The binder covers a patch of an Abi-like protein from Streptomyces made up of an exposed strand, the loops around it and a neighbouring helical stretch. It is a 63-residue minibinder whose third strand pairs with the target's strand, backbone to backbone.

The target sequence, which may be one domain of the protein, is: MENWLSPARYAVYLTAADGDRARALALYEWNTALACAVLRDLSHFEIALRNAYARALDTTWTGTGHWLDDPGSPLRAPLIRMRKSRRGPRRRVDINDKTRGAIDGARKRYGRTAPPGKVIAELSLGVWRYLSTSAHEKTLWVPHLHRAFPPGTHRATVDQLIGALHELRNRAAHWEPLLTAPVALRTKDLLTVTGLLSPELAAYIQHTSQVGPTLDRRP

The starting binder is: SYYFKIDELSDIFYVYLYDDKKDSNKPSAIFYFDPKIDDIKTKEELAEFIKSSEFKEIIKEKQ

Backbone model:
């Protein structure tokens, strides 16, 4: 382990193993298996969320050109938050800056005439995750994205669930130690939000997931 | 010159900024103010802020 891990990362596993080097290796291997199981389940959710949001926008879009490209699109148009500093003037923050940058980056790689589906497939969960935040209640949720969910679904509930899953996905994708992460709780969150998108997909995830079995095998 | 329209949804204030010389159906920018996070708590306070020199400086900022 000390040959390929940083000293700090190795210490996390050794400390969790109470100095037992064999158990530290077992915990490291277990963490890798857990991260893979989590990422597998989250991959289904990411695809479903992306496609559901894209369909909702396709169905309800009335602007000129495609909703990815129209400067007036709620994904692109400047949406400015005024952040108060302690004693200085308010600072302008464009909420859509990263989303616009991700779309423009994909267009630079594939060309201005690439099919929208190719651009959409390039966008990570980090893009789709922020489209249902409170800032987008009026611009995206009410006119478009609520259609991805059953009638009566609250935006704030969806945002909280997706935000928690995005945080876990980032930890797993960066191979961070999950030794103290609330993975079991996030599995329930995953099934809840996926069940709102597609009950069939939620059942598929529940049936095929390796997260529970892996959690049960913790060294 | 610019003009703006104020709207409110779910306790969030939205200020739509329009350029007189451009398409009146497409705002140049949308500003939002969340009373839960910002010190602007009411529509009246917002109306005062958008008249302020501070806001006028902010909308002059180049993108």
């Amino acid at each position: 382990m000390e040959n390929w891990l940083s000293p700090a990362r190795y210490a996390v596993y050794l400390t969790a193993a109470d100095g037992d080097r064999a158990r530290a290796l077992a915990l490291y291997e277990w963490n890798t298996a857990l991260a893979c199981a989590v990422l597998r389940d989250l991959s289904h959710f990411e695809i479903a969320l992306r496609n559901a949001y894209a369909r909702a926008l396709d169905t309800t879009w009335t602007g000129t050109g495609h909703w990815l490209d129209d400067p007036g699109s709620p994904l692109r148009a400047p949406l400015i938050r005024m952040r108060k500093s302690r004693r200085g003037p308010r600072r302008r923050v464009d909420i859509n800056d990263k989303t616009r940058g991700a779309i423009d980056g994909a267009r630079k790689r594939y060309g201005r005439t690439a099919p929208p589906g190719k651009v959409i497939a390039e966008l990570s969960l980090g893009v789709w995750r922020y489209l249902s935040t409170s800032a987008h209640e009026k611009t995206l949720w009410v006119p478009h994205l609520h259609r991805a969910f059953p009638p009566g679904t609250h935006r704030a509930t969806v945002d909280q669930l997706i935000g928690a899953l995005h945080e876990l996905r980032n930890r797993a994708a960066h191979w961070e130690p999950l030794l103290t992460a609330p993975v079991a709780l996030r599995t329930k969150d995953l099934l809840t939000v996926t069940g709102l998108l597609s009950p069939e997909l939620a059942a598929y995830i529940q049936h095929t997931s390796q997260v529970g079995p892996t959690l049960d095998r913790r060294p | 010159s610019y003009y703006f329209k104020i709207d409110e949804l779910s306790d969030i204030f939205y200020v739509y900024l329009y350029d007189d010389k451009k398409d009146s159906n497409k705002p140049s920018a949308i500003f939002y103010f969340d009373p839960k996070i910002d010190d602007i708590k009411t529509k009246e306070e917002l109306a005062e802020f958008i008249k302020s020199s501070e806001f006028k400086e902010i909308i002059k900022e180049k993108q």

All structures and outcomes here are computed predictions about the interface, not measurements. Each trial is compared with the reference, the best design so far, which at first is the starting binder. Substitutions are always in the binder.

If we introduce S to V at position 28, predicted binding holds steady. This position in the third strand only grazes the target's P78, as either serine or valine, so the greasier side chain seems to have little to bury. The reference stays.

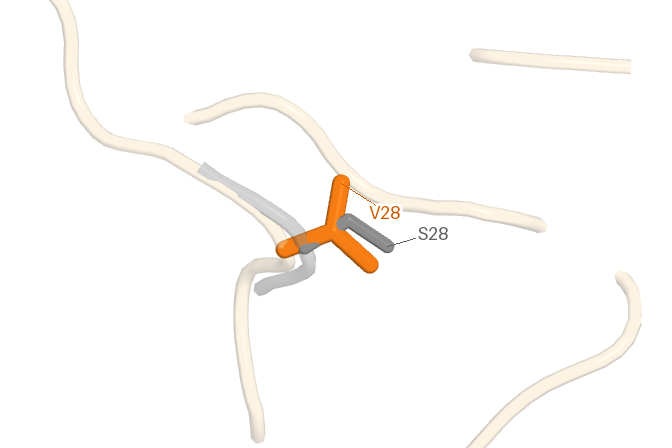
S to V at position 28, with no target residue close enough to draw; close-ups show the old side chain in gray, the new one in orange and target residues in blue. Here and below, any dashes link polar atoms that lie close in one sampled model; the description keeps to bonds found in a majority of the models.

The variant with E to K at position 61 matches the reference in predicted affinity and is not kept. The glutamate, in the binder's second helix, makes a backbone hydrogen bond to the target's R92, which the lysine only brushes. That bond appears to contribute little.

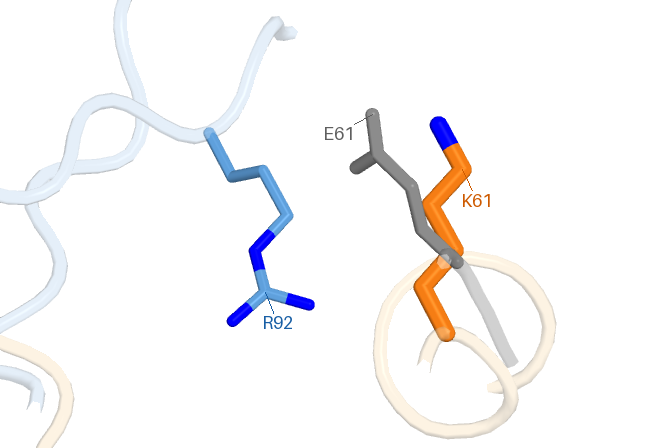
E to K at position 61, with the target's R92.

Following I to K at position 12, the binder is predicted to bind more tightly, and it becomes the reference. The isoleucine, in the second strand, has no lasting target contact, whereas the lysine forms a salt bridge with the target's E137. A long, positive side chain plausibly suits this acidic spot, even though the binder's Y32 loses its packing against the target's R81.

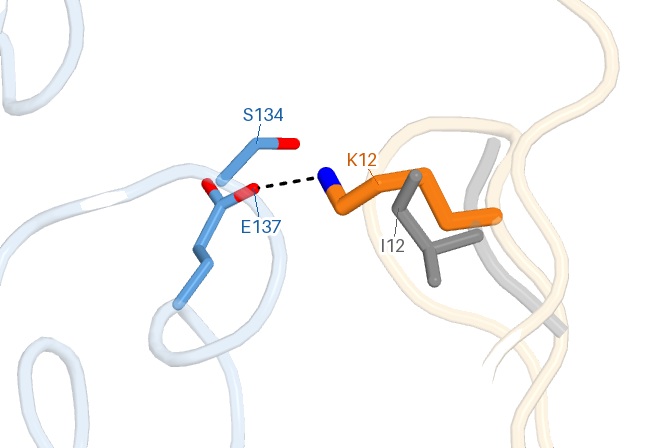
I to K at position 12, with the target's S134 and E137.

With N to L at position 25 in place, the binder is modelled as level with the reference, which stays. Neither side chain engages the target from this loop. The bridge from the binder's K12 to the target's E137 disappears without evident cost, so it may not fully explain the previous gain.

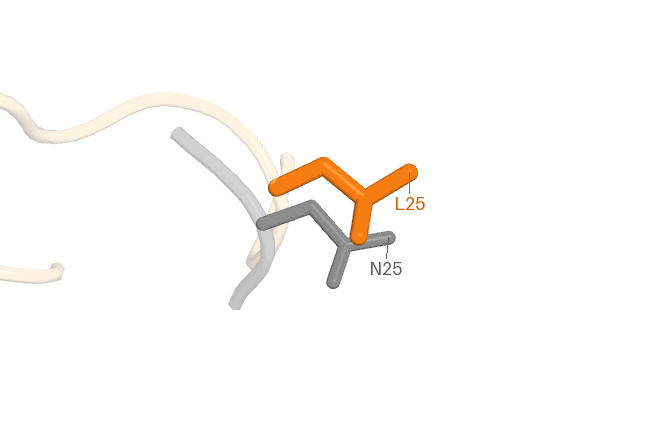
N to L at position 25, with no target residue close enough to draw.

The next trial combines D to W at position 7, Y to E at 14, D to V at 38 and I to W at 59: predicted binding falls sharply, and the set is dropped. In the reference, D7 forms a salt bridge with the target's K138, Y14 rests against K138 and hydrogen bonds to the backbone of A135, and D38 bridges to the target's R81. Position 59 makes no stable contact. The variant cannot be placed reliably on the target, so there are no new contacts to read, and no single substitution can be blamed.

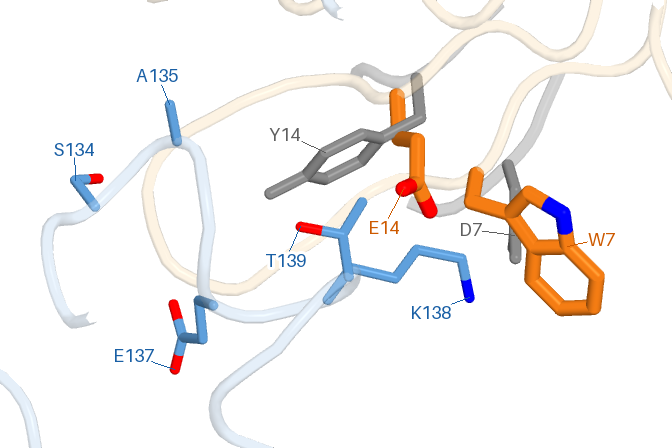
Y to E at position 14 and D to W at 7, overlaid on the earlier design's pose, with the target's A135, E137 and K138.

If we introduce I to V at position 37, predicted binding is about the same, and isoleucine stays. The shorter loop residue largely withdraws from the target's R81, while the binder's Y32 regains its packing there, perhaps compensating.

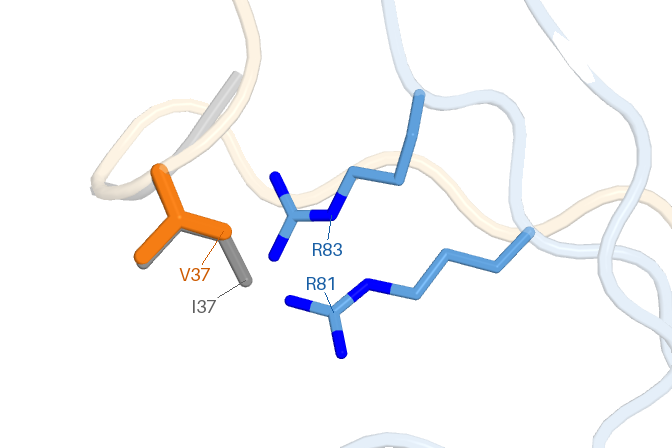
I to V at position 37, with the target's R81 and R83.

The variant with Y to D at position 14 has far lower predicted affinity and is rejected. It has no dependable modelled position on the target. Aspartate might seem a natural partner for the target's K138, but it lacks the broad ring that lies against that lysine, and it cannot reach as far toward the backbone of A135. It also tends to destabilize strands. Any of these could matter, and this result may account for the earlier loss with glutamate here.

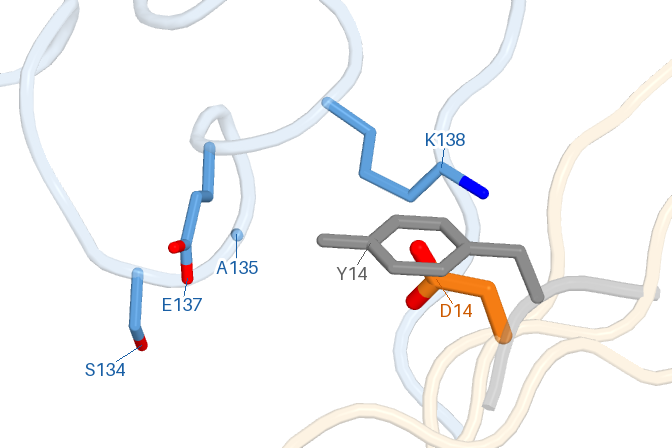
Y to D at position 14, with the target's A135, E137 and K138.

Following F to E at position 49, the binder is expected to bind less tightly, so the reference stands. The phenylalanine, in the first helix, leans on the target's R90. Glutamate keeps that contact and adds a salt bridge, but the binder's E54 loses its own bridge to R90, and K12 loses its bridge to the target's E137. The new charge seems to displace an existing partner while sacrificing a ring that suits arginine's flat, positive end.

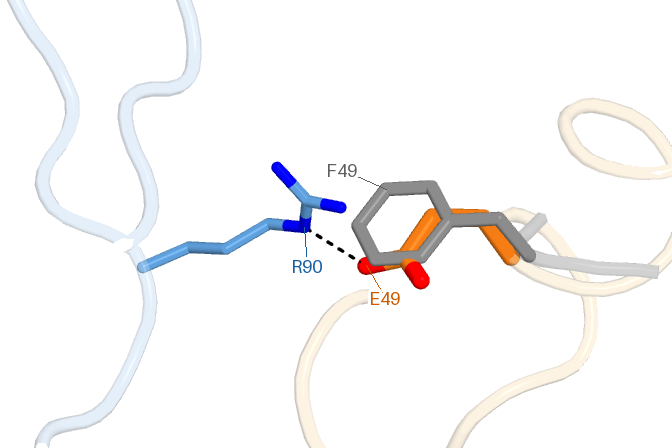
F to E at position 49, with the target's R90.

With K to R at position 26 in place, the binder is predicted to outperform the reference and replaces it. The lysine in this loop hardly reaches the target's D70, while arginine forms a salt bridge with it and settles against G72. The charge is unchanged, so the gain probably comes from arginine's reach and broader hydrogen-bonding tip. It comes despite the loss of the bridge between the binder's K12 and the target's E137.

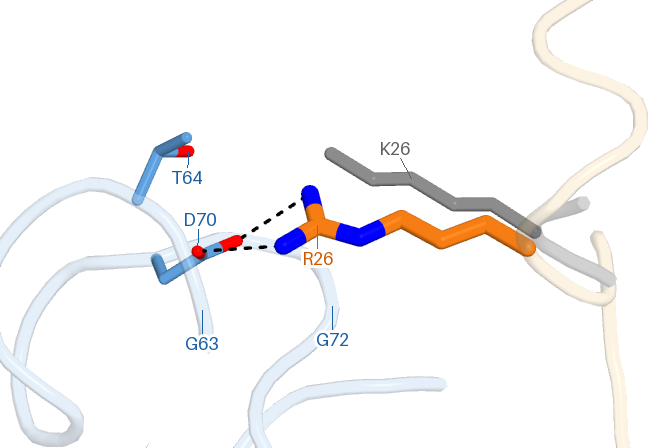
K to R at position 26, with the target's D70 and G72.

For Y to I at position 32, the prediction is no real change, and the reference stays. The tyrosine contacts the target's S134 and A135, hydrogen bonding to the former. Isoleucine, which favors strands, nestles against L79 and A135 and extends the backbone pairing from the target's I80 to M82. The binder's following loop gains backbone bonds with the target's K84 but loses salt bridges to R81 and K84, and the binder's Y14 loses its bond to A135. Gains and losses appear to cancel.

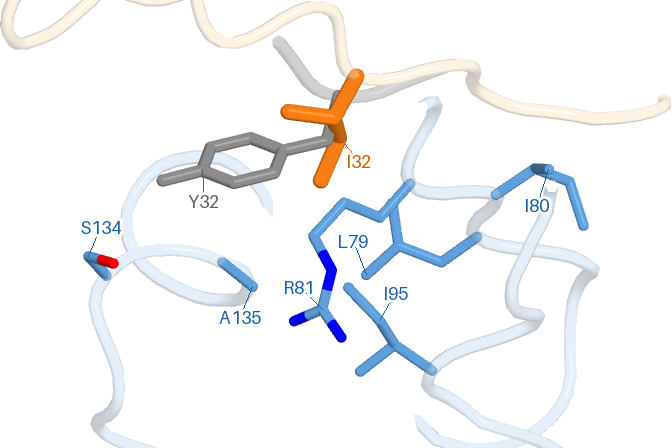
Y to I at position 32, with the target's L79, I80, S134 and A135.

If we introduce Y to N at position 16, Y to I at 32, F to Y at 49 and S to D at 53 together, predicted binding tightens, and all are carried forward. N16 hydrogen bonds to the target's K138, which the tyrosine only skimmed. I32 again extends the strand pairing, Y49 keeps a ring against the target's R90, and position 53 stays clear of the target. Since I32 alone is neutral, the gain presumably needs at least one of the others, but we cannot say which.

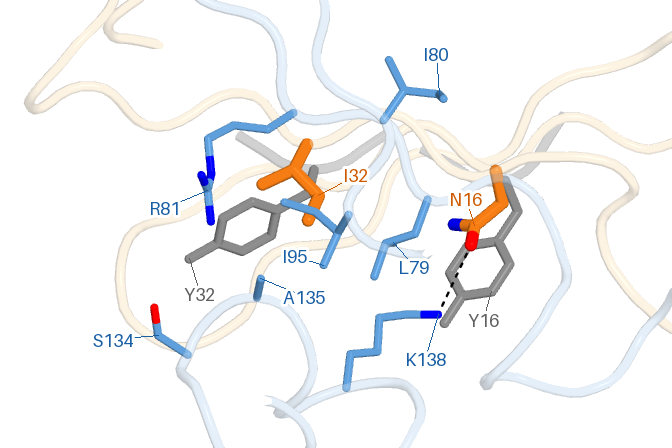
Y to I at position 32 and Y to N at 16, with the target's L79, I80, A135 and K138.

The variant with K to F at position 62 has higher predicted affinity and becomes the reference. From the second helix, lysine lies against the target's I80, whereas phenylalanine covers both I80 and P78. These residues are nonpolar, so a ring probably shields them from water better than a flexible, charged chain does.

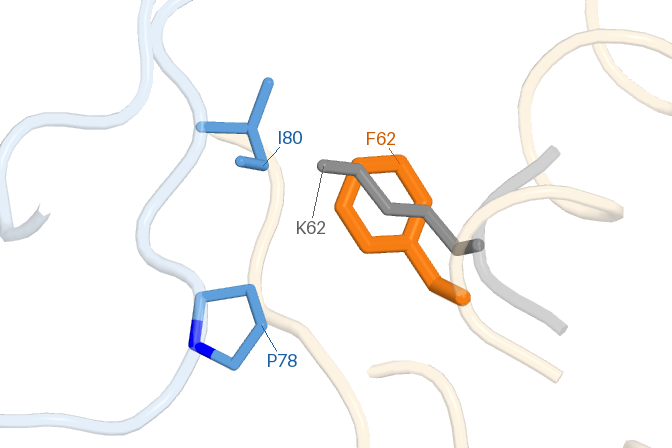
K to F at position 62, with the target's P78 and I80.

Following I to V at position 30, F to N at 33, D to K at 39 and E to Q at 54, the binder is predicted to bind far less tightly, and none is kept. In the reference, I30 pairs with the target's strand and touches L79, F33 covers the target's M82, and D39 and E54 both form salt bridges with the target's R90. The variant yields no trustworthy placement. Losing both nonpolar cover and charge pairing could explain this, though the individual effects cannot be separated.

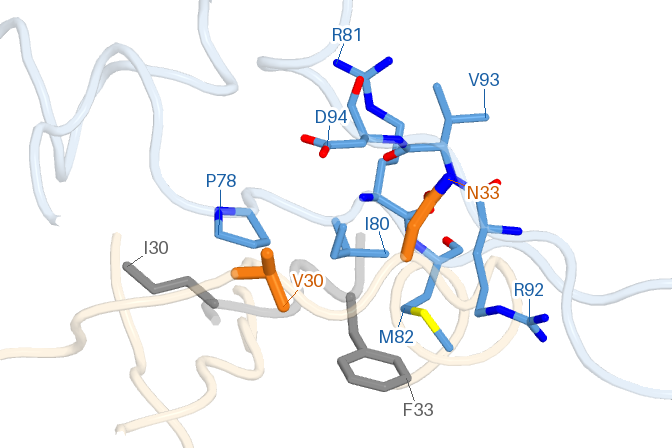
I to V at position 30 and F to N at 33, overlaid on the earlier design's pose, with the target's I80, M82 and R92.

With L to F at position 9, Y to F at 14, S to A at 28 and I to A at 58 in place, the binder is modelled as weaker than the reference, which stays. F9 adds the target's V142 to the leucine's contacts with E137 and K138. F14 still rests on K138, A28 remains marginal, and A58 touches the target's M82 as well as R92. Elsewhere, the binder's I32 loses its backbone pairing with M82, and D38 lets go of the target's K84, although other salt bridges form. Shorter pairing may contribute, but the contacts single out no substitution.

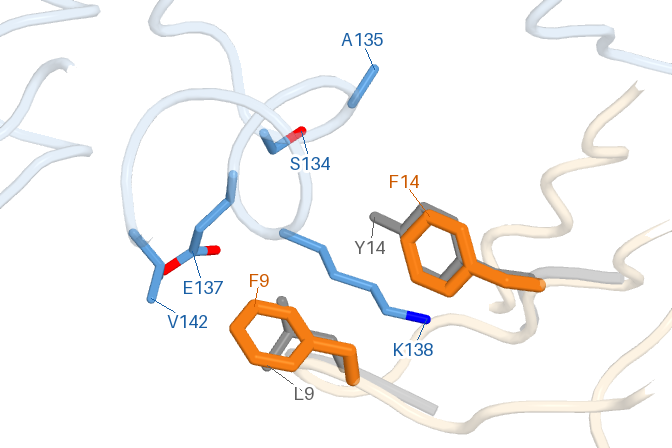
L to F at position 9 and Y to F at 14, with the target's E137, K138 and V142.

For A to E at position 29, the prediction is a large loss in binding, and alanine stays. Both residues touch the target's P78 from the third strand, and glutamate adds a salt bridge to R92. The binder's K12 and Y14 also gain polar contacts, but its I32 loses pairing with the target's M82, R26 leaves G72, and D38 loses its bond to the backbone of K84. A larger, charged side chain beside the paired strands may shift the whole fit.

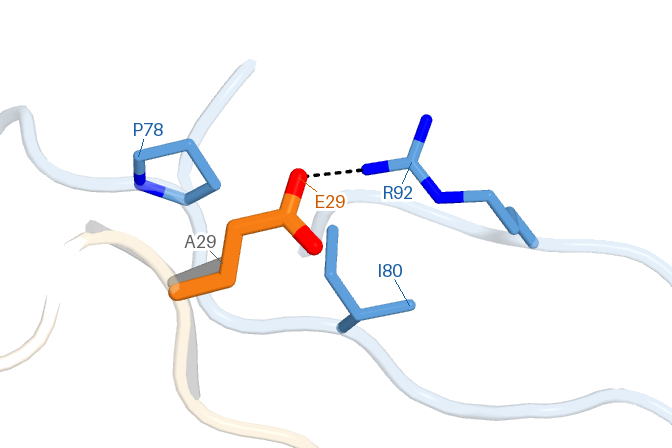
A to E at position 29, with the target's P78, I80 and R92.

The best design overall is the reference reached with K to F at position 62. It carries K12, N16, R26, I32, Y49, D53 and F62, has a confidently modelled interface, and is predicted to bind far better than the starting binder.

Its sequence is: SYYFKIDELSDKFYVNLYDDKKDSNRPSAIFIFDPKIDDIKTKEELAEYIKSDEFKEIIKEFQ

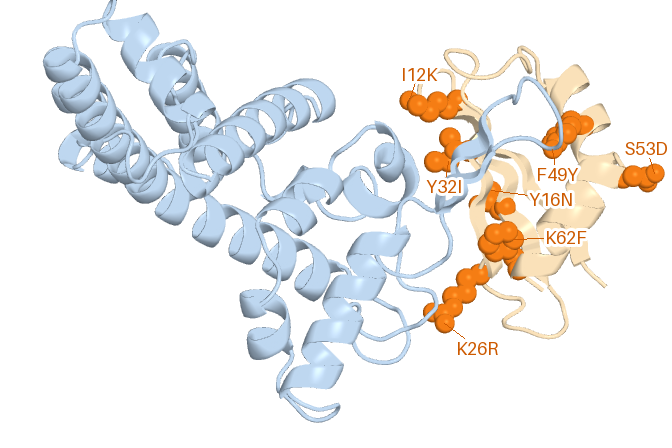
The whole final complex, with the target in pale blue, the binder in pale orange and side chains that differ from the start as orange spheres.

For this target, the predictions favor a binder strand that pairs through positions 30 and 32 with the target's P78 to M82. Nonpolar side chains at binder positions 30 to 33 cover that stretch, helped by phenylalanine at 62 and with a small residue at 29. Tyrosine and isoleucine both serve at 32.

Around this core, the predictions favor arginine at 26 for the target's D70, lysine at 12 near S134 and E137, and a ring at 14 against K138. The target's R90 is met by a ring at 49 and acidic residues at 38, 39 and 54, though those acids are never tested singly. The substitutions tried at 25, 28, 37 and 61 make little predicted difference. Acidic side chains at 14, 29 and 49 are the ones to avoid: even where they form a new salt bridge, predicted binding falls.